Q: What is the starting design, and how does it sit on its target?

A: It is a nanobody directed at a type II toxin-antitoxin system RelE/ParE family toxin from a Candidatus Bathyarchaeota archaeon, and it has no reliable placement on that protein. All structures and binding effects here are computed, not measured.

Q: These are the sequences, each numbered sequentially rather than by an antibody scheme.

Target: MTYTVLLSRQAENFYKKLNTPLKDKVREALIALQNQPRLGKPLHGDLKGNYSIRIGKIRIIYSVSEKDKTIYTVAIGPRKTVYQK

Starting nanobody: QVQLVESGGGLVQAGGSLRLSCAASGRTSSIYFVGWFRQAQGKEREFVATIAWTLGITYYTNSVKGRFTISRDDATNTVYLQMNSLKPEDTAIYYCAALVKFRPVRISRASSYDYWGQGTQVTVSS

Backbone model:
């Protein structure tokens, strides 16, 4: 069973600006998450209920809906800023 | 336009080890995963293991966990399957396969893989 991955507007916009090697790495990670949704590190505080997966200097922040069988990608961006939005 | 060539198969006694190689060439920058599948005589092709091409995240079928290790050498674009503690039920033709299209897929399903090698025979004698 695999999960659907949906990107937020912020995540999609940031993804589109990535160079090709980084786009490919993000695509790999999204495929992995479809098969192992809790692969990422659980987040705490204001982001509790979300997960983070690291790709070099950028992060993917996401949540998992078991009801929808969906991974909601909330943000993609640099570590310093991705946790602020 | 990815070509895959398997090697390393052969005959081995139960309890022994073999290392399979899958050399990738062509447009290898488009690869997301390389996996190993196997097909025993009279059976359907089954998933063995797969690895994310750049991130190195691995997945294994339950029957091989702890015995098989999948890895990748960045310098040579080669994926390995180290098979330890081999059993007669591991006897099969082993195929490597590359997933290159980004779409919703199961990485443990053969239909998710776009390019395939010719296969290498592994025979484990009791």
């Amino acid at each position: 069973m695999t999960y659907t991955v949906l990107l937020s507007r912020q995540a999609e916009n940031f993804y589109k600006k990535l160079n090709t090697p980084l786009k490919d790495k993000v695509r790999e990670a999204l495929i992995a998450l479809q098969n192992q949704p809790r692969l990422g590190k659980p987040l705490h505080g204001d982001l509790k209920g979300n997960y983070s997966i690291r790709i070099g200097k950028i992060r993917i922040i996401y949540s998992v809906s078991e009801k929808d069988k969906t991974i909601y990608t909330v943000a993609i961006g640099p570590r310093k800023t991705v946790y602020q939005k | 336009q990815v070509q895959l060539v398997e090697s390393g198969g052969g005959l081995v006694q139960a309890g022994g080890s073999l290392r399979l190689s899958c050399a990738a060439s062509g447009r290898t920058s488009s690869i997301y995963f390389v996996g190993w599948f196997r097909q025993a005589q009279g059976k359907e092709r089954e998933f063995v293991a797969t690895i994310a091409w750049t991130l190195g995240i691995t997945y294994y079928t339950n029957s091989v966990k702890g015995r098989f290790t999948i890895s990748r050498d960045d310098a040579t674009n080669t994926v390995y399957l180290q098979m330890n503690s081999l059993k007669p039920e591991d006897t099969a033709i082993y195929y490597c396969a590359a997933l290159v299209k980004f779409r919703p897929v199961r990485i443990s399903r053969a239909s998710s893989y776009d390019y395939w090698g010719q296969g290498t025979q592994v025979t484990v004698s009791s």

What do the nanobody changes L55N in CDR2 and R106W in CDR3 do?

A: Neither original residue has a known partner. The modelled interaction gets weaker, and the variant also lacks a dependable pose, so contacts cannot explain why.

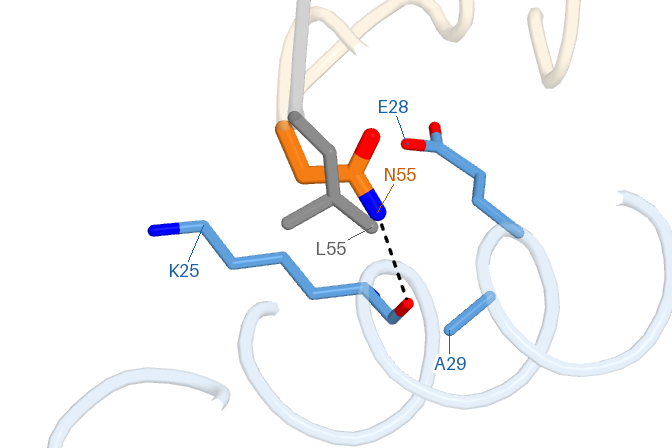
Close-up of L55N near target K25, E28 and A29, with the old side chain gray, the new one orange and target residues blue. Each close-up shows one of several predicted models, with close polar atoms joined by dashes; the text counts only contacts that most of the models share.

Q: What about I31V in CDR1 with I57G in CDR2?

A: Neither isoleucine has established contacts. The pair is predicted to be damaging. Both changes remove hydrophobic bulk, but with the placement still uncertain, neither can be blamed.

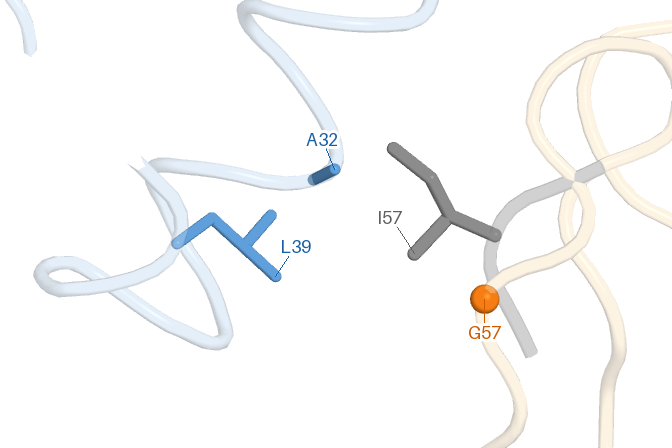
Close-up of I57G with target A32 and L39.

Q: And A52H in CDR2?

A: The alanine has no defined partner. Histidine is predicted to be tolerated, without gain, so it is not kept. It hydrogen-bonds to the backbone of target V5, apparently to little effect.

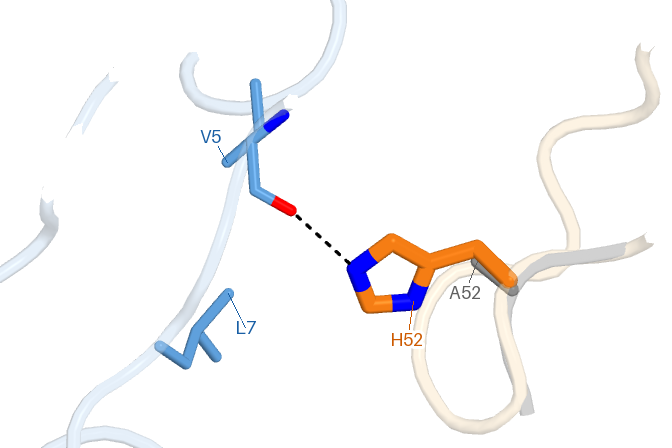
Close-up of A52H with target V5 and L7, the old binder overlaid on the new pose.

Q: How do Y32I, T54I and R106P fare, one in each CDR?

A: From a start with no trustworthy contacts, the modelled interaction stays about the same, and they are left behind. Nanobody I32 meets target R27, E28 and I31. I54 lies against target D24, K25 and E28, bonding to E28 through its backbone, while P106 touches target T2. New contacts need not bring a predicted gain.

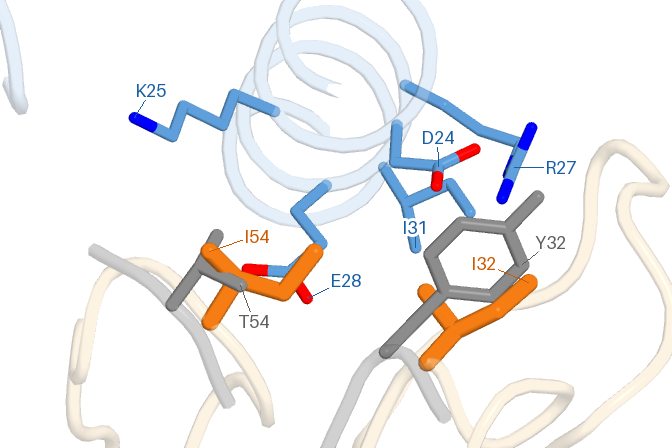
Close-up of Y32I and T54I with target D24, K25, R27, E28 and I31.

Q: What happens with Y32F and L55I?

A: The original residues have no settled contacts. Although conservative, the changes are predicted to be damaging together. No clear pose emerges to show whether the lost hydroxyl or altered branching matters.

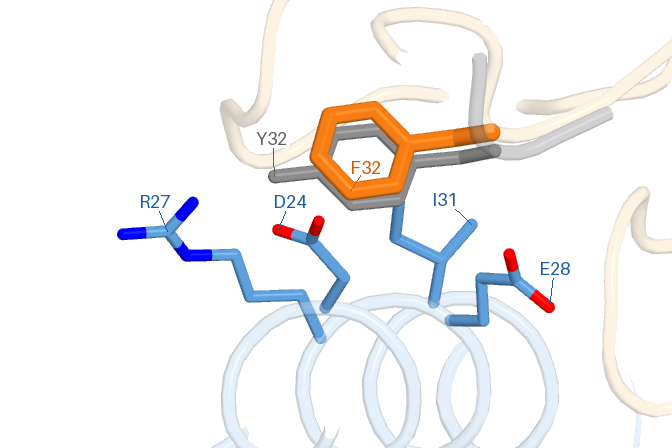
Close-up of Y32F with target D24, R27, E28 and I31.

Q: And S29W in CDR1 with R103S in CDR3?

A: Neither starting residue can be placed against the target. This variant weakens the modelled interaction, and its own placement is too uncertain to suggest a cause.

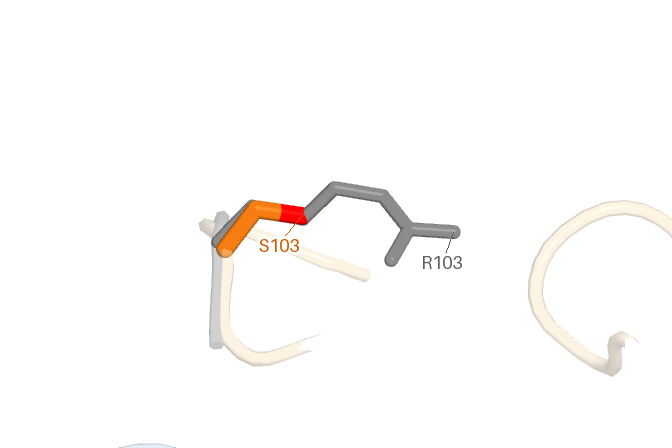
Close-up of R103S, with no target residue near enough to draw.

Q: What does Y59M in CDR2 do?

A: The tyrosine has no assignable partner. With methionine the modelled interaction gets stronger, making this the best design so far. The nanobody now has a credible pose, with M59 against Q36 in a target loop. A slimmer side chain may fit there more easily than an aromatic ring.

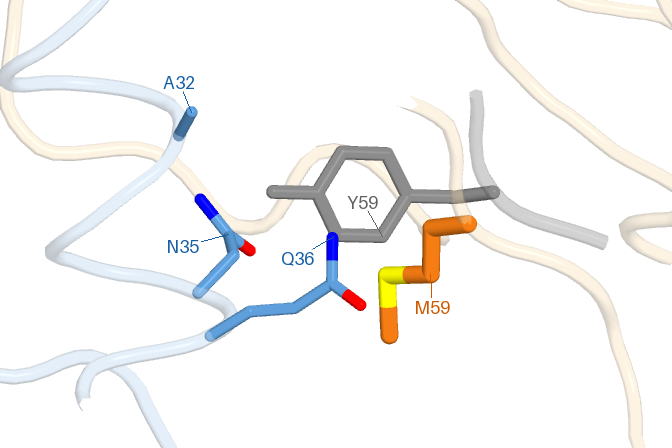
Close-up of Y59M with target A32, N35 and Q36.

Q: Building on that, what about S29T?

A: The serine only grazes target D24. The change is predicted to be tolerated but offers no gain and is dropped. Threonine grazes D24 too, probably too peripherally for its extra methyl to matter.

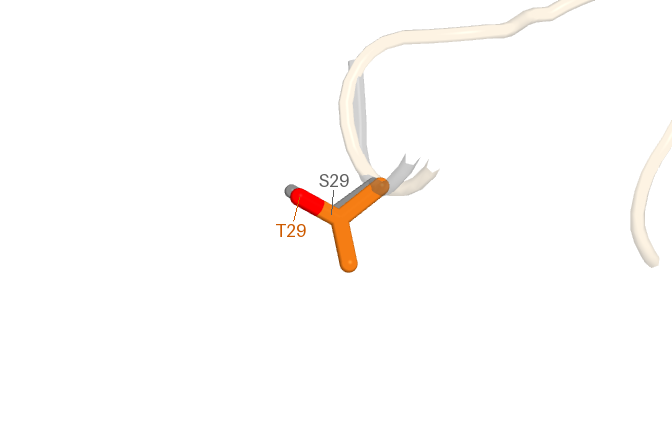
Close-up of S29T, with no target residue near enough to draw.

Q: And Y32L with A52S?

A: Nanobody Y32 hydrogen-bonds to target D24 and leans on D24, R27, E28 and I31, all helical, while A52 touches E28. The pair is predicted to be advantageous and joins the best design so far. L32 retains only E28, but S52 adds a hydrogen bond to that glutamate. Nanobody F33, T54 and F102 gain contacts with target E28, K25 and L30, respectively. A small hydroxyl plausibly suits the carboxylate, though neither change is tested alone.

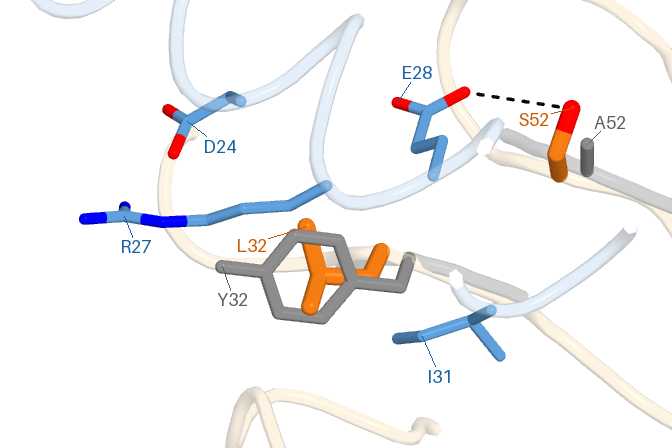
Close-up of Y32L and A52S with target D24, R27, E28 and I31.

Q: What does I57M do?

A: The isoleucine rests on target A32 and L39. The modelled interaction gets weaker. Methionine reaches target A29, A32 and I53 but leaves L39, and nanobody V105 loses its backbone hydrogen bond to target Q34. Isoleucine's compact, branched shape may fit this nonpolar patch better.

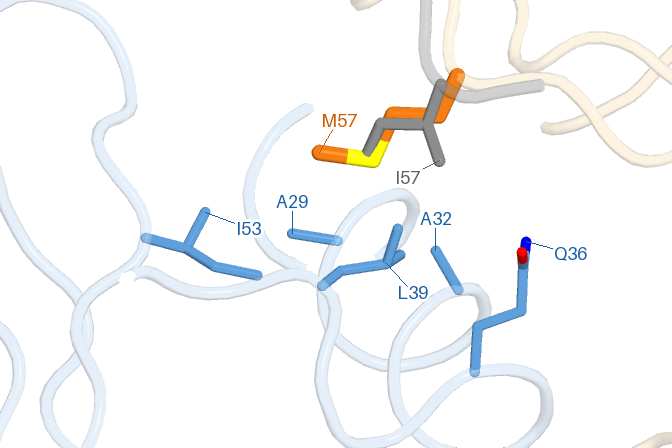
Close-up of I57M with target A29, A32, Q36, L39 and I53.

Q: How about S52P with R103Q?

A: Nanobody S52 hydrogen-bonds to target E28, while R103 just brushes target I31 and Q34. The variant is predicted to be severely damaging, and the pose becomes unreliable. Proline cannot donate serine's hydrogen bond, but the glutamine could also contribute.

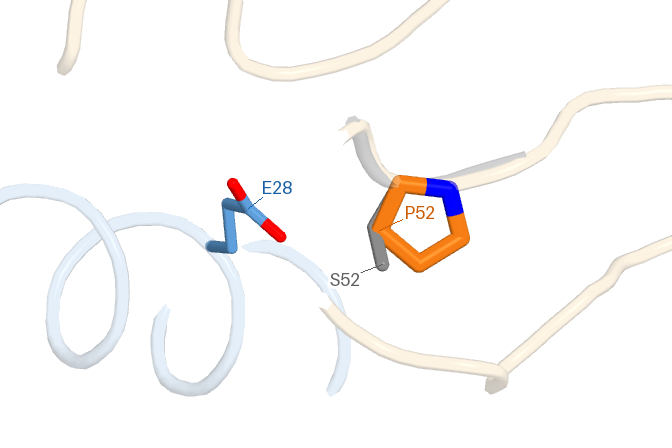
Close-up of S52P with target E28, the variant overlaid on the earlier pose.

Q: And F33L, I57L and I107V together?

A: Nanobody F33 covers target E28, I31 and A32, and I57 meets A32 and L39. I107 touches target N35 and bonds to it through the backbone. The modelled interaction gets much weaker, with no convincing placement left. All three remain hydrophobic, suggesting that size and shape matter, though their effects cannot be separated.

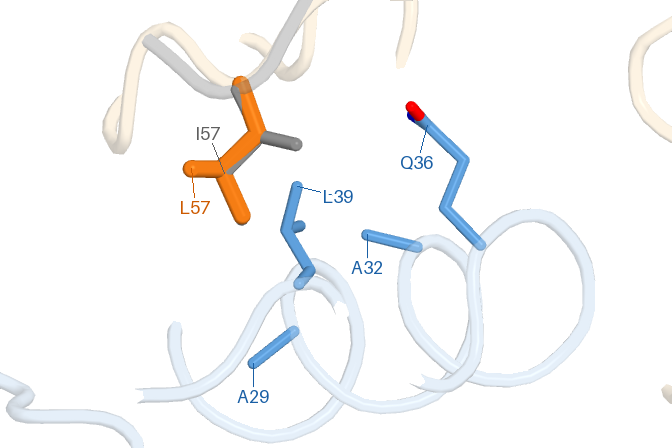
Close-up of I57L with target A29, A32, Q36 and L39.

Q: What about R106E and R109K in CDR3?

A: R106 touches target M1 and T2, while R109 has no lasting partner. The modelled interaction gets stronger, and both are carried forward. E106 keeps only T2, and K109 remains unengaged. Nanobody F33 loses target E28, and V105 loses its backbone bond to Q34, so contacts do not explain the gain. Less positive charge might help against this lysine- and arginine-rich target.

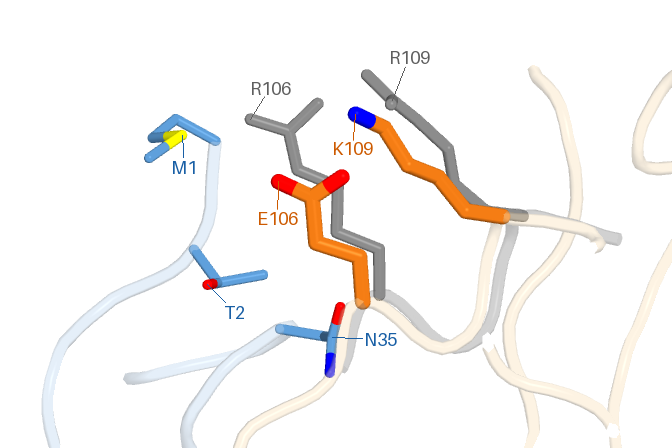
Close-up of R106E and R109K with target M1, T2 and N35.

Q: And R103I by itself?

A: The arginine only skims target I31 and Q34. Replacing it with isoleucine is predicted to be highly damaging, leaving no dependable pose. Such light contacts hardly explain that; a branched, nonpolar residue may disturb the loop's shape.

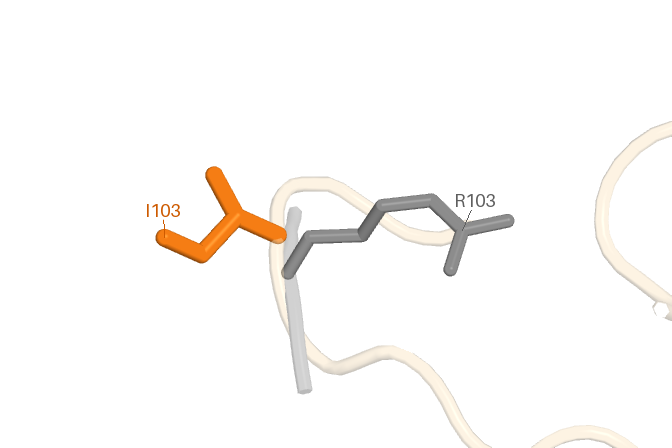
Close-up of R103I, with no target residue near enough to draw.

Q: How do L32F and S52D fare?

A: Both current residues touch target E28, the serine with a hydrogen bond. The modelled interaction weakens sharply, and the placement becomes uncertain. Aspartate would put negative charge beside that glutamate, and phenylalanine could crowd the helix; either might be responsible.

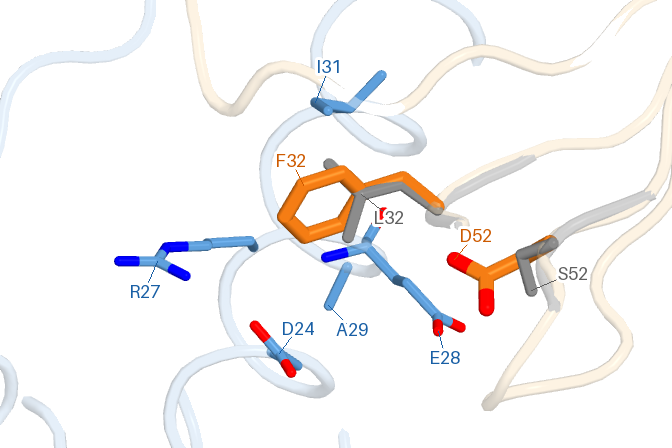
Close-up of L32F and S52D with target D24, R27, E28, A29 and I31, the variant overlaid on the earlier pose.

Q: What happens with M59L, R103S and S108P?

A: Nanobody M59 lightly touches target N35 and Q36, R103 brushes I31 and Q34, and S108 has no steady partner. The trio is predicted to be strongly advantageous and gives the best design so far, in a shifted pose. L59 settles against target N35 and Q36, and the S103 backbone hydrogen-bonds to target R27. P108 lies on target R27 and I31, with a backbone bond to Q34.

Nanobody F33, L99 and K101 gain contacts with target E28, I31 and D24, respectively, while L32 and L55 lose their packing against E28, and T54 leaves K25. Proline may brace CDR3 in a suitable shape, but the credit is shared, and R103S earlier belonged to a variant predicted to be damaging.

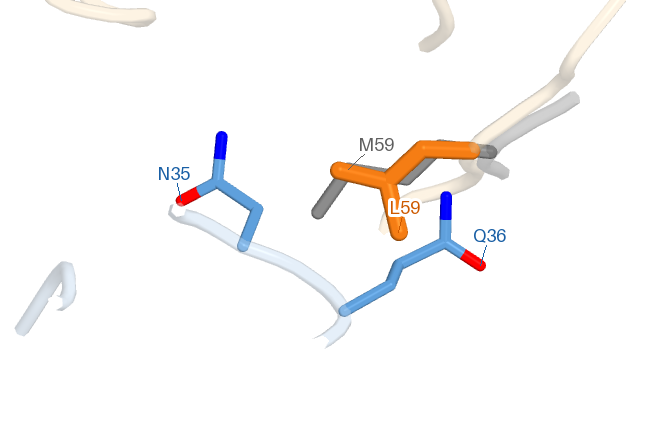
Close-up of M59L with target N35 and Q36.

Q: And I107W?

A: In the shifted pose, the isoleucine nestles among target L7, Y15 and L30. The modelled interaction gets far weaker, and no reliable pose remains. Tryptophan is probably too bulky for that hydrophobic pocket.

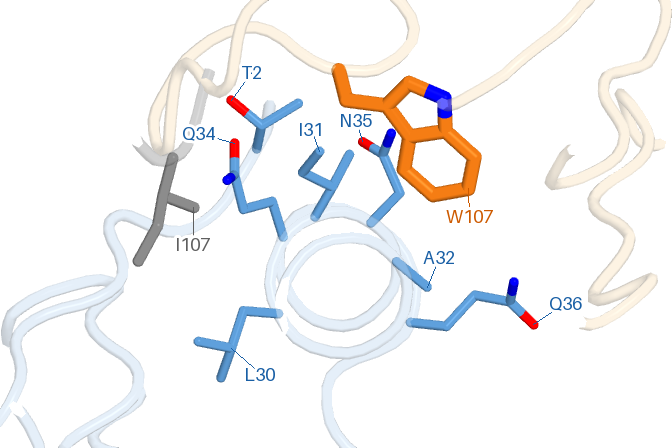
Close-up of I107W with target T2, L30, I31, A32, Q34, N35 and Q36, the variant overlaid on the earlier pose.

Q: Which design comes out best overall?

A: The one carrying Y32L, A52S, Y59L, R103S, R106E, S108P and R109K. Its modelled interaction is much stronger than the start's, and its interface is confidently predicted.

Final nanobody: QVQLVESGGGLVQAGGSLRLSCAASGRTSSILFVGWFRQAQGKEREFVATISWTLGITLYTNSVKGRFTISRDDATNTVYLQMNSLKPEDTAIYYCAALVKFSPVEIPKASSYDYWGQGTQVTVSS

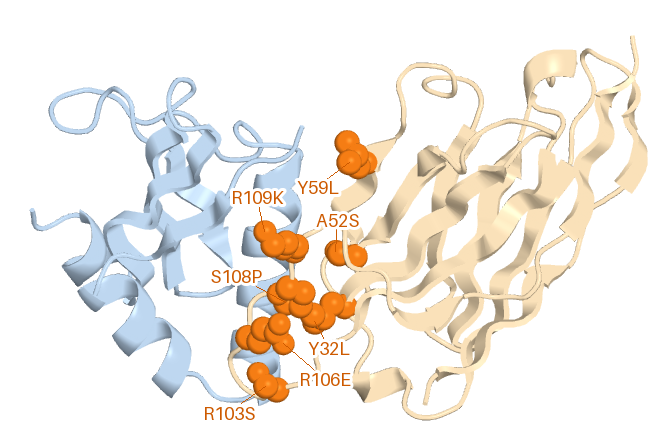
The final complex, with the target pale blue, the nanobody pale orange and side chains that differ from the start as orange spheres.

Q: What does this target want from a binder?

A: The predictions favor covering the target's helical stretch from D24 to N35 with well-fitted nonpolar side chains and selected polar partners. Nanobody L32, F33, L99 and P108 surround target I31. Target E28 takes hydrogen bonds from nanobody S52, T54 and the L55 backbone, and target D24 forms a salt bridge with nanobody K101, although that lysine also sits near the like-charged R27. CDR3 backbone groups bond to target Y15, R27 and Q34, so loop shape probably matters.

They also favor isoleucine at nanobody 57, against target A32 and L39, and at 107, against target L7, Y15 and L30. Position 59, beside target Q36, does better with methionine or leucine than with tyrosine.

The single changes to avoid are I57M, R103I and I107W. Proline or aspartate at 52 and phenylalanine at 32 also look unfavorable, though that evidence comes only from combined changes.